Designing a minibinder for a HEAT repeat protein

The target is a HEAT repeat domain-containing protein from Rhodothermus marinus.

Target sequence: MWKRLSGPALIFLIGTFTLTATTTAQDRFADNDPDWWHRVAIQAVANVGSADTEIQRMGLENLIYLTVFYREHLPMDYLLQAVVAAYDQAPNEVNRTLARAALISIGTPTAIAYLHDNGSRRQEQLARVELIRVLQDQQAHVNRF

Starting binder: DRLELYRKVLRPIFGDDDDEAEFIEFQRRARELASAVVEALDRAEEDGADLDEAVAAYRRFVDQIADAL

All structures and binding changes here are computed predictions, not laboratory measurements.

1. The binder's R29, in helix 2, only grazes the target's F17, A25 and Y65. Is R29K a predicted upgrade over the incumbent, the best design so far? Result: No, it is a sideways move. Lysine keeps the positive charge and brushes target Y65, so little seems to change. The starting design remains the incumbent.

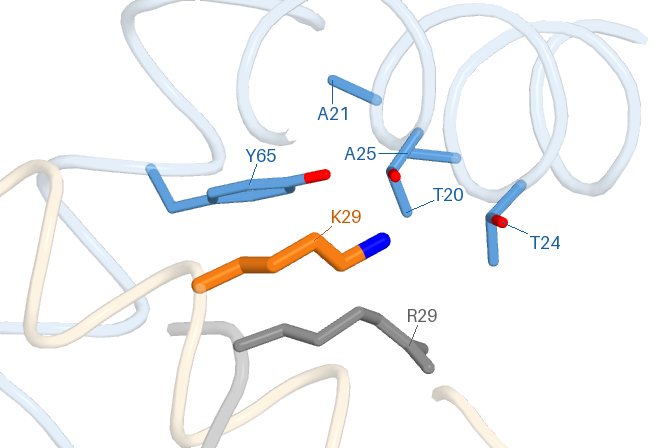
R29K near the target's A21, A25 and Y65, with the old side chain gray, the new one orange and target residues blue. Throughout, dashed lines are the polar contacts of just the one model drawn; the text goes by what most predictions agree on, which may be fewer bonds.

2. The binder's E45, in helix 2, forms a salt bridge with the target's R100. Would E45S be expected to bind less well than the incumbent? Result: No, comparable binding is predicted, and the incumbent stays. Serine makes no lasting contact, which suggests that the salt bridge contributes little.

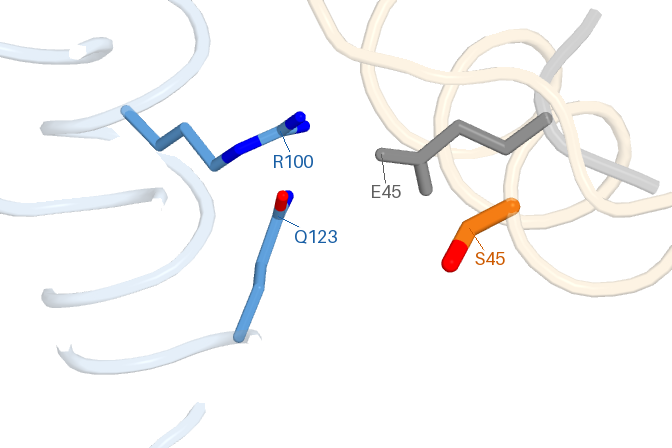
E45S with the target's R100 and Q123.

3. In binder helix 1, L5 rests against target I55 and M58, and Y6 against M58. In helix 2, A30 meets target Y65 and E39 grazes target L5. Would ordering L5A/Y6H/A30I/E39D be expected to give us a better binder? Result: No, a worse one is predicted. H6 still meets target M58 and I30 adds E61 and N62, but A5 and D39 lose touch. Binder I13, F14 and F26 also shed contacts. Lost hydrophobic cover is a plausible cause, though no single substitution can be blamed.

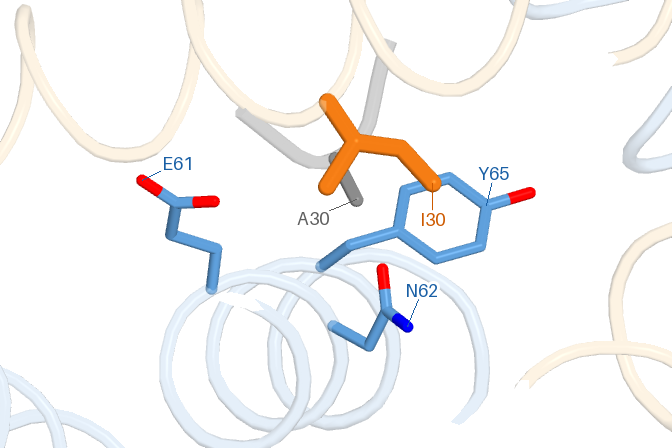
A30I with the target's E61, N62 and Y65.

4. The binder's D17 lies in the loop after helix 1, with no lasting target contact. Does D17G show enhanced predicted affinity? Result: No, it is comparable, and the incumbent stays. Glycine makes no contact either. The binder loses touch with target R39 at P12 and with I104 at L51, apparently at little cost.

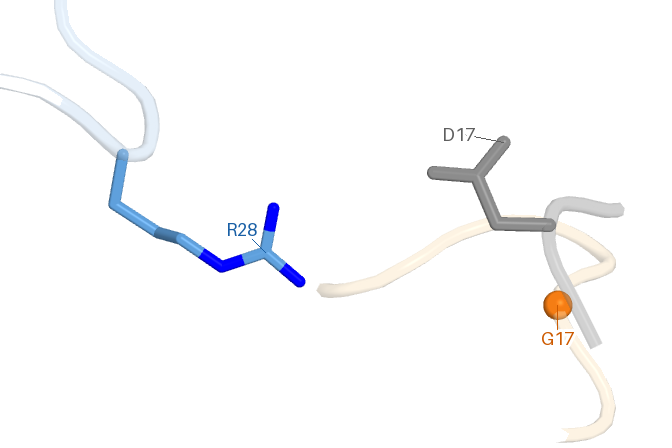
D17G with the target's R28.

5. Next door, the binder's D16 also makes no stable contact with the target. Is D16A an upgrade for predicted binding? Result: Yes, it is an upgrade, and this variant becomes the incumbent. Alanine touches nothing on the target, and binder F26 loses its contact with target N62, so the contacts do not explain the gain. Removing a charge from this acidic loop may influence its shape, although removing the neighboring charge did not help.

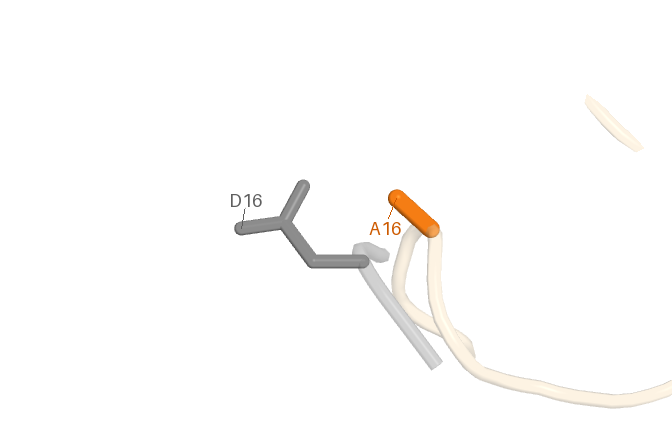
D16A, with no target residue near enough to be drawn.

6. Binder Y6 touches target M58, while in helix 2 A34 touches E61 and L41 lies against A101 and I104. The binder's terminal L69 has no regular partner. Would Y6I/A34V/L41F/L69Y be expected to bind less well than the incumbent? Result: Yes, it is predicted to bind much more weakly. I6 keeps target M58, V34 adds I64 and Y69 reaches Q26, but F41 loses A101. The binder moves, breaking the backbone hydrogen bond from its K8 to target Q43. Extra bulk along helix 2 may prevent it from seating closely.

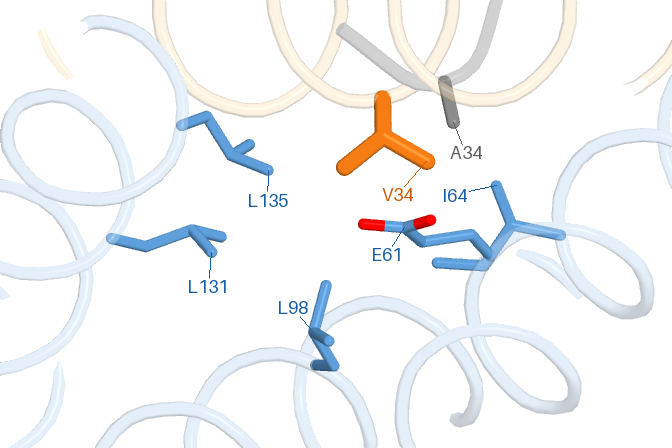
A34V with the target's E61, I64 and L98.

7. Binder L5 contacts target I55 and M58, while A36 in helix 2 is free. In helix 3, Y58 lies against target V68, I104 and S105 and hydrogen-bonds to S105, and I65 meets F69. Would ordering L5Y/A36R/Y58F/I65F be expected to give us a better binder? Result: No, the prediction is a worse one. Y5 loses target M58, R36 stays free and F65 keeps F69. F58, lacking a hydroxyl, loses the hydrogen bond, and target V68 as well. The binder shifts, and its K8 and V9 lose their backbone bonds to target Q43 and N47. These polar losses may together explain the decline.

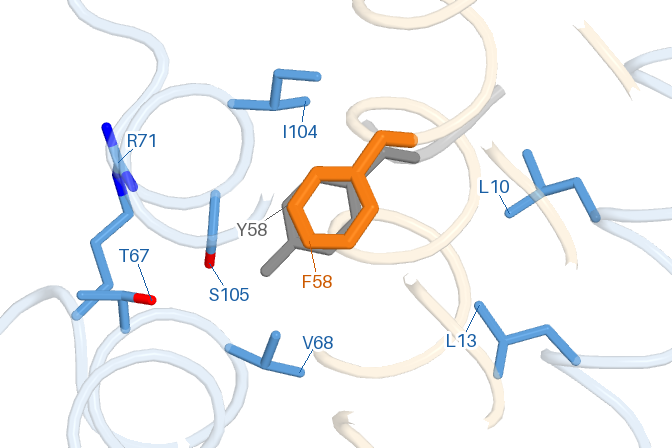
Y58F with the target's V68, I104 and S105.

8. Binder R11, in helix 1, skims target Q43, and F14, in the following loop, rests on F29. Binder L41 meets target A101 and I104, and L69 is free. Does R11Y/F14L/L41I/L69K show enhanced computed affinity? Result: No, it is comparable, so the incumbent holds. Y11 still skims target Q43, L14 merely brushes R28, I41 keeps both partners and K69 reaches T22. Gains and losses may cancel, and isoleucine appears an acceptable stand-in for leucine at 41.

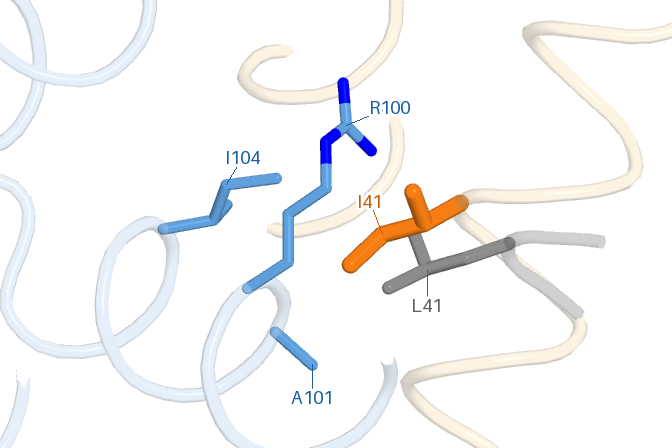
L41I with the target's R100, A101 and I104.

9. Binder Y6 leans on target M58, and Y58 contacts V68, I104 and S105, hydrogen-bonding to the last. The binder's A36 and A44, in helix 2, have no stable partners. Is Y6A/A36Q/A44R/Y58F a predicted upgrade? Result: No, it is a large downgrade. A6 hardly reaches target M58, Q36 stays free, R44 grazes the target's C-terminal region and F58 again loses V68 and the bond to S105. The binder repositions and gives up its K8 bond to target Q43. Both variants containing Y58F fare badly, which casts suspicion on it without isolating it.

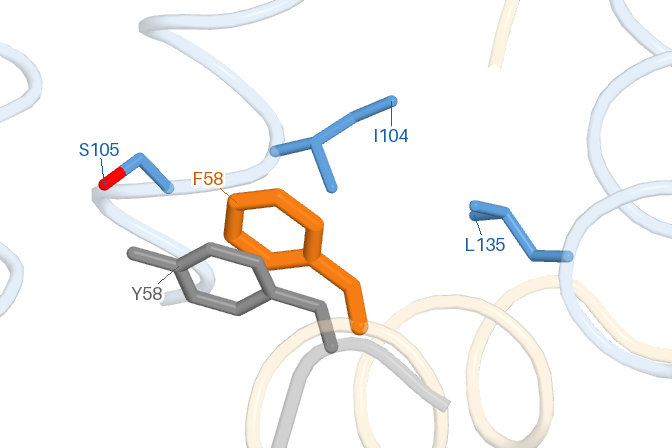
Y58F with the target's I104, S105 and L135, the old binder overlaid on the new pose.

10. Binder I13, in helix 1, nestles against target F29, W36 and V40. In helix 2, E22 forms a salt bridge with target R28, and L33 contacts F17, Y65 and V68. Binder A54, in helix 3, is free. Would I13L/E22A/L33E/A54V be expected to bind less well? Result: No, similar binding is predicted, and the incumbent stays. L13 keeps the same partners, A22 loses the bridge, E33 retains only target Y65 and V54 brushes I104. Tolerance of a charge beside this hydrophobic patch is surprising. New contacts elsewhere, such as binder A34 with target I64, may compensate.

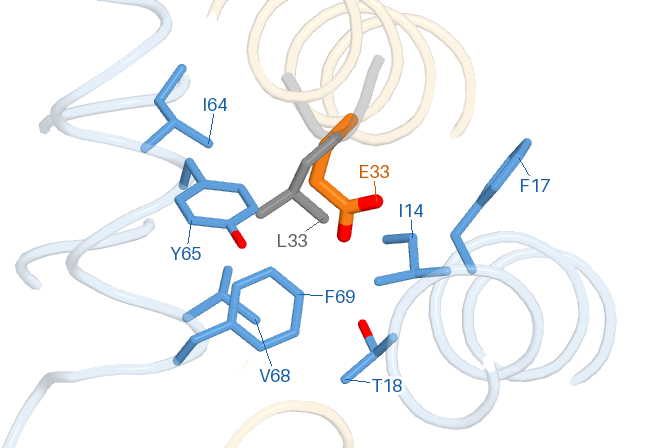
L33E with the target's F17, Y65, V68 and F69.

11. Binder I13 meets target F29, W36 and V40, and L41 meets A101 and I104. The binder's A66, late in helix 3, and L69 have no regular partners. Would ordering I13F/L41I/A66R/L69S be expected to give us a better binder? Result: Yes, a better one is predicted, and it becomes the incumbent, with D16A retained. F13 keeps the old partners and adds target L66, while I41 preserves its contacts. R66 brushes target V68, and S69 touches T22 and hydrogen-bonds to Q26. A larger ring plausibly fills the aromatic-rich patch better, but the credit belongs to the whole set.

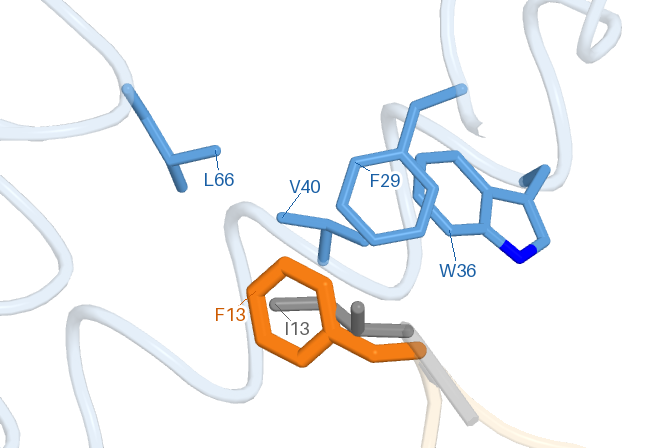
I13F with the target's F29, W36, V40 and L66.

12. The binder's terminal D1 and its A54 are free. Its E32, in helix 2, touches target F17, and V62, in helix 3, touches V68. Does D1S/E32D/A54V/V62A show enhanced predicted affinity? Result: No, it is comparable, and the incumbent remains. S1 is free, D32 only grazes target L19, V54 meets I104 and A62 keeps V68. The binder shifts and its S69 loses the bond to target Q26, while its Y58 gains one to T67, perhaps an even trade.

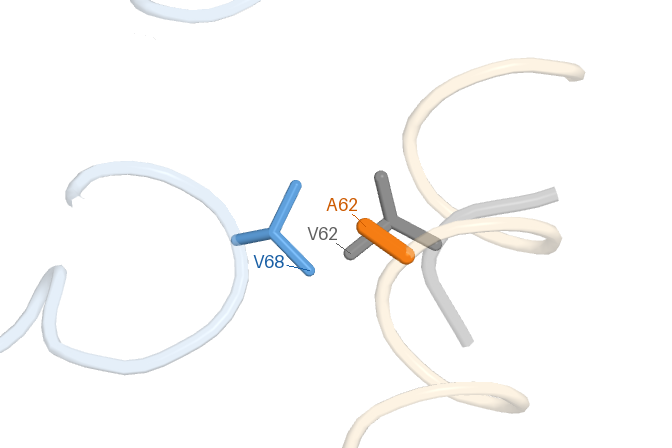
V62A with the target's V68.

13. The binder's Q27, in helix 2, lies against target M58 and hydrogen-bonds to E61 and N62. Is Q27N a predicted upgrade? Result: No, it is a downgrade. Asparagine keeps the bond to target N62 but loses E61 and M58, and binder S69 lets go of target Q26. The amide is the same but sits on a chain one carbon shorter, so reach probably matters here.

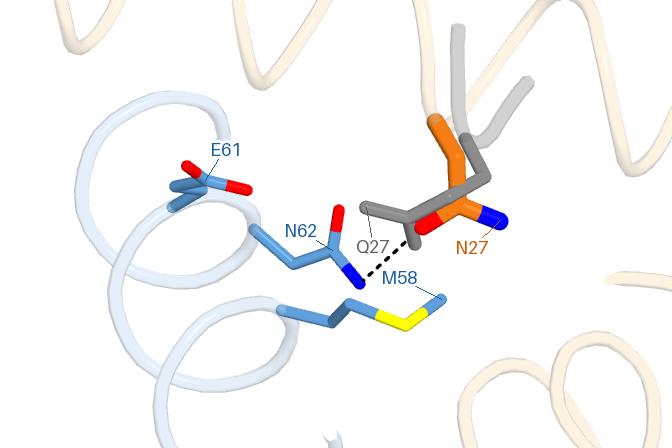
Q27N with the target's M58, E61 and N62.

14. The binder's L33 sits among target F17, Y65, V68 and F69. Would L33F be expected to bind less well than the incumbent? Result: Yes, its predicted binding is weaker. Phenylalanine keeps those partners and adds target I64, but binder F13 loses target L66 and F14 loses R28. Binder R66 also approaches the like-charged target R71. Since glutamate was tolerated here in variant 10, the likelier problem is a rigid ring that disturbs the wider fit.

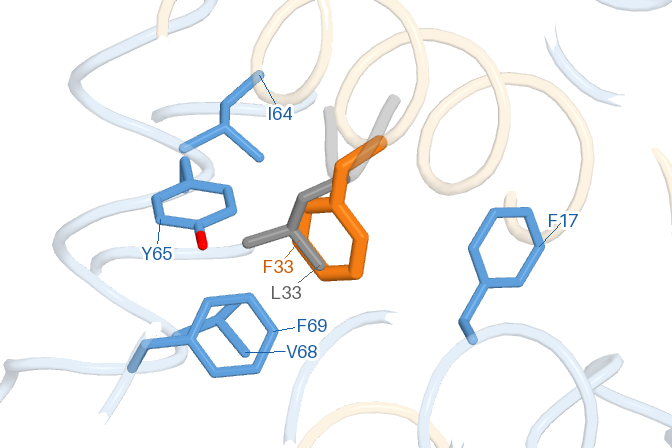
L33F with the target's F17, I64, Y65, V68 and F69, the old binder overlaid on the new pose.

15. Binder K8 touches target I55 and makes a backbone hydrogen bond to Q43, and F26, in helix 2, meets F29 and Y65. In helix 3, V55 contacts target I104 and I112, and I65 contacts T18 and F69. Would ordering K8L/F26N/V55Q/I65N be expected to give us a better binder? Result: No, a far worse one is predicted. L8 keeps the backbone bond but loses target I55. Q55 keeps its partners and adds a hydrogen bond to the backbone of target G107. N26 and N65 leave their hydrophobic partners and only skim the surface, which probably outweighs that gain.

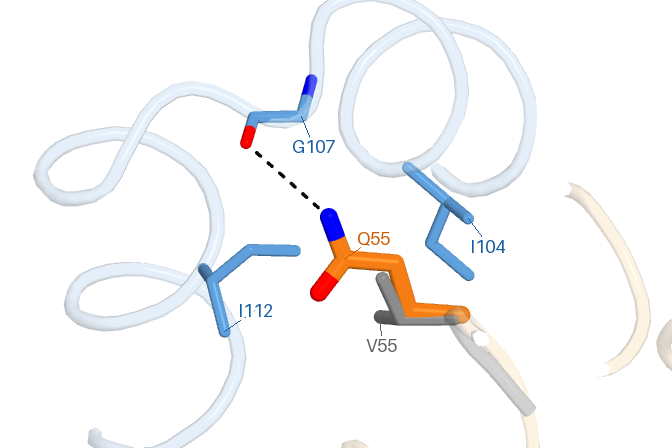
V55Q with the target's I104, G107 and I112.

16. Binder L5 contacts target E54, I55 and M58, R29 touches A21, and I41 meets A101 and I104. In helix 3, R59 hydrogen-bonds to the backbone of target G107. Does L5F/R29E/I41A/R59V show enhanced computed affinity? Result: No, it is greatly diminished. F5 keeps its partners and E29 hydrogen-bonds to target Y65, but A41 makes only faint contact and V59 none that lasts. The binder moves, and its K8 and V9 lose their backbone bonds to target Q43 and N47. Lost contacts in all three helices are a likely explanation.

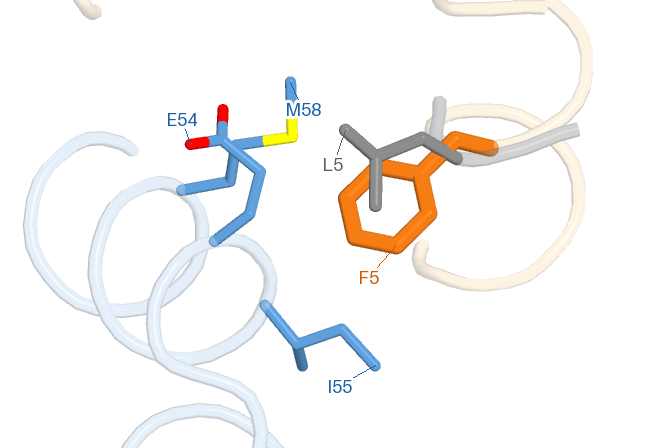
L5F with the target's E54, I55 and M58.

17. The binder's Q27 rests on target M58 and hydrogen-bonds to E61 and N62. Is Q27R a predicted upgrade? Result: No, it is a sideways move, and the incumbent stays. Arginine keeps target M58 and N62 and forms a salt bridge with E61, consistent with a need for reach. It also nears the positive target R57, and binder R31 loses its bridge to target E54, which may cancel any benefit.

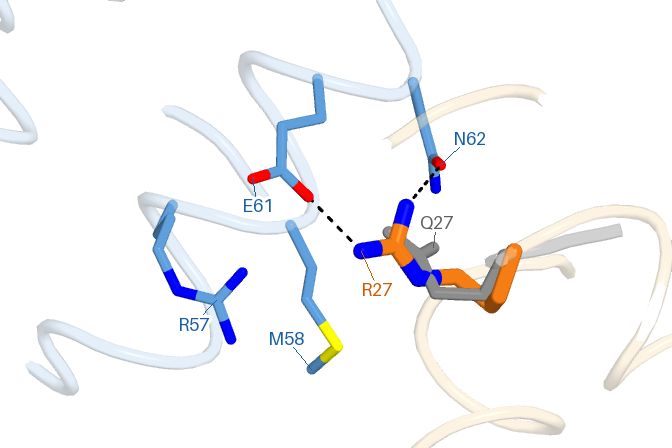
Q27R with the target's R57, M58, E61 and N62.

The best design overall is variant 11, which carries I13F/D16A/L41I/A66R/L69S. It is predicted to bind far better than the starting design, with a confidently modelled interface.

Final binder: DRLELYRKVLRPFFGADDDEAEFIEFQRRARELASAVVEAIDRAEEDGADLDEAVAAYRRFVDQIRDAS

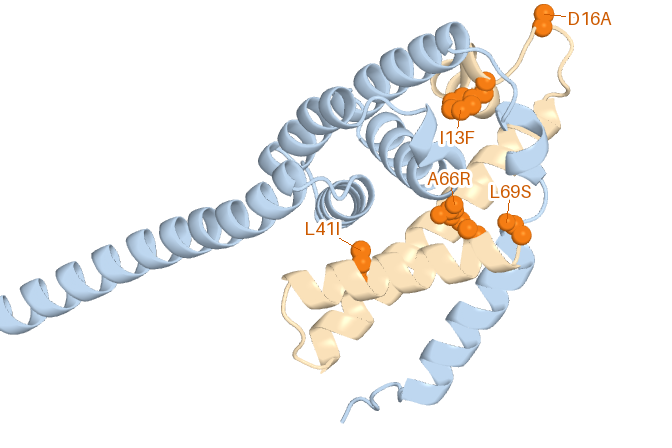
The final complex, with the target pale blue, the binder pale orange and side chains that differ from the start as orange spheres.

So what does this target want? The predictions favor hydrophobic contact spread across all three binder helices. In helix 1, that means L5, Y6 and V9 around target I55 and M58, and a large hydrophobic residue at 13 against F29, W36 and V40, with phenylalanine in the best design. In helix 2, it means an aromatic at 26 beside target F29 and Y65, leucine rather than phenylalanine at 33, and leucine or isoleucine at 41 against A101 and I104. In helix 3, V55 covers target I104 and I112, and I65 covers T18 and F69.

Among polar contacts, the predictions favor a long hydrogen-bonding side chain at binder position 27, glutamine or arginine, that reaches target E61 and N62. They also favor keeping binder Y58 bonded to target S105, and the backbone at 8 and 9 bonded to Q43 and N47. Away from direct contact, alanine is preferred to aspartate at 16, while the salt bridges from binder E22 and E45 appear dispensable.

The clearest things to avoid are asparagine at 27 and phenylalanine at 33, each tested alone. Combined substitutions also argue, less directly, against small polar residues at 26 and 65, against phenylalanine or alanine at 41, and against changes that pull helix 1 off its backbone hydrogen bonds.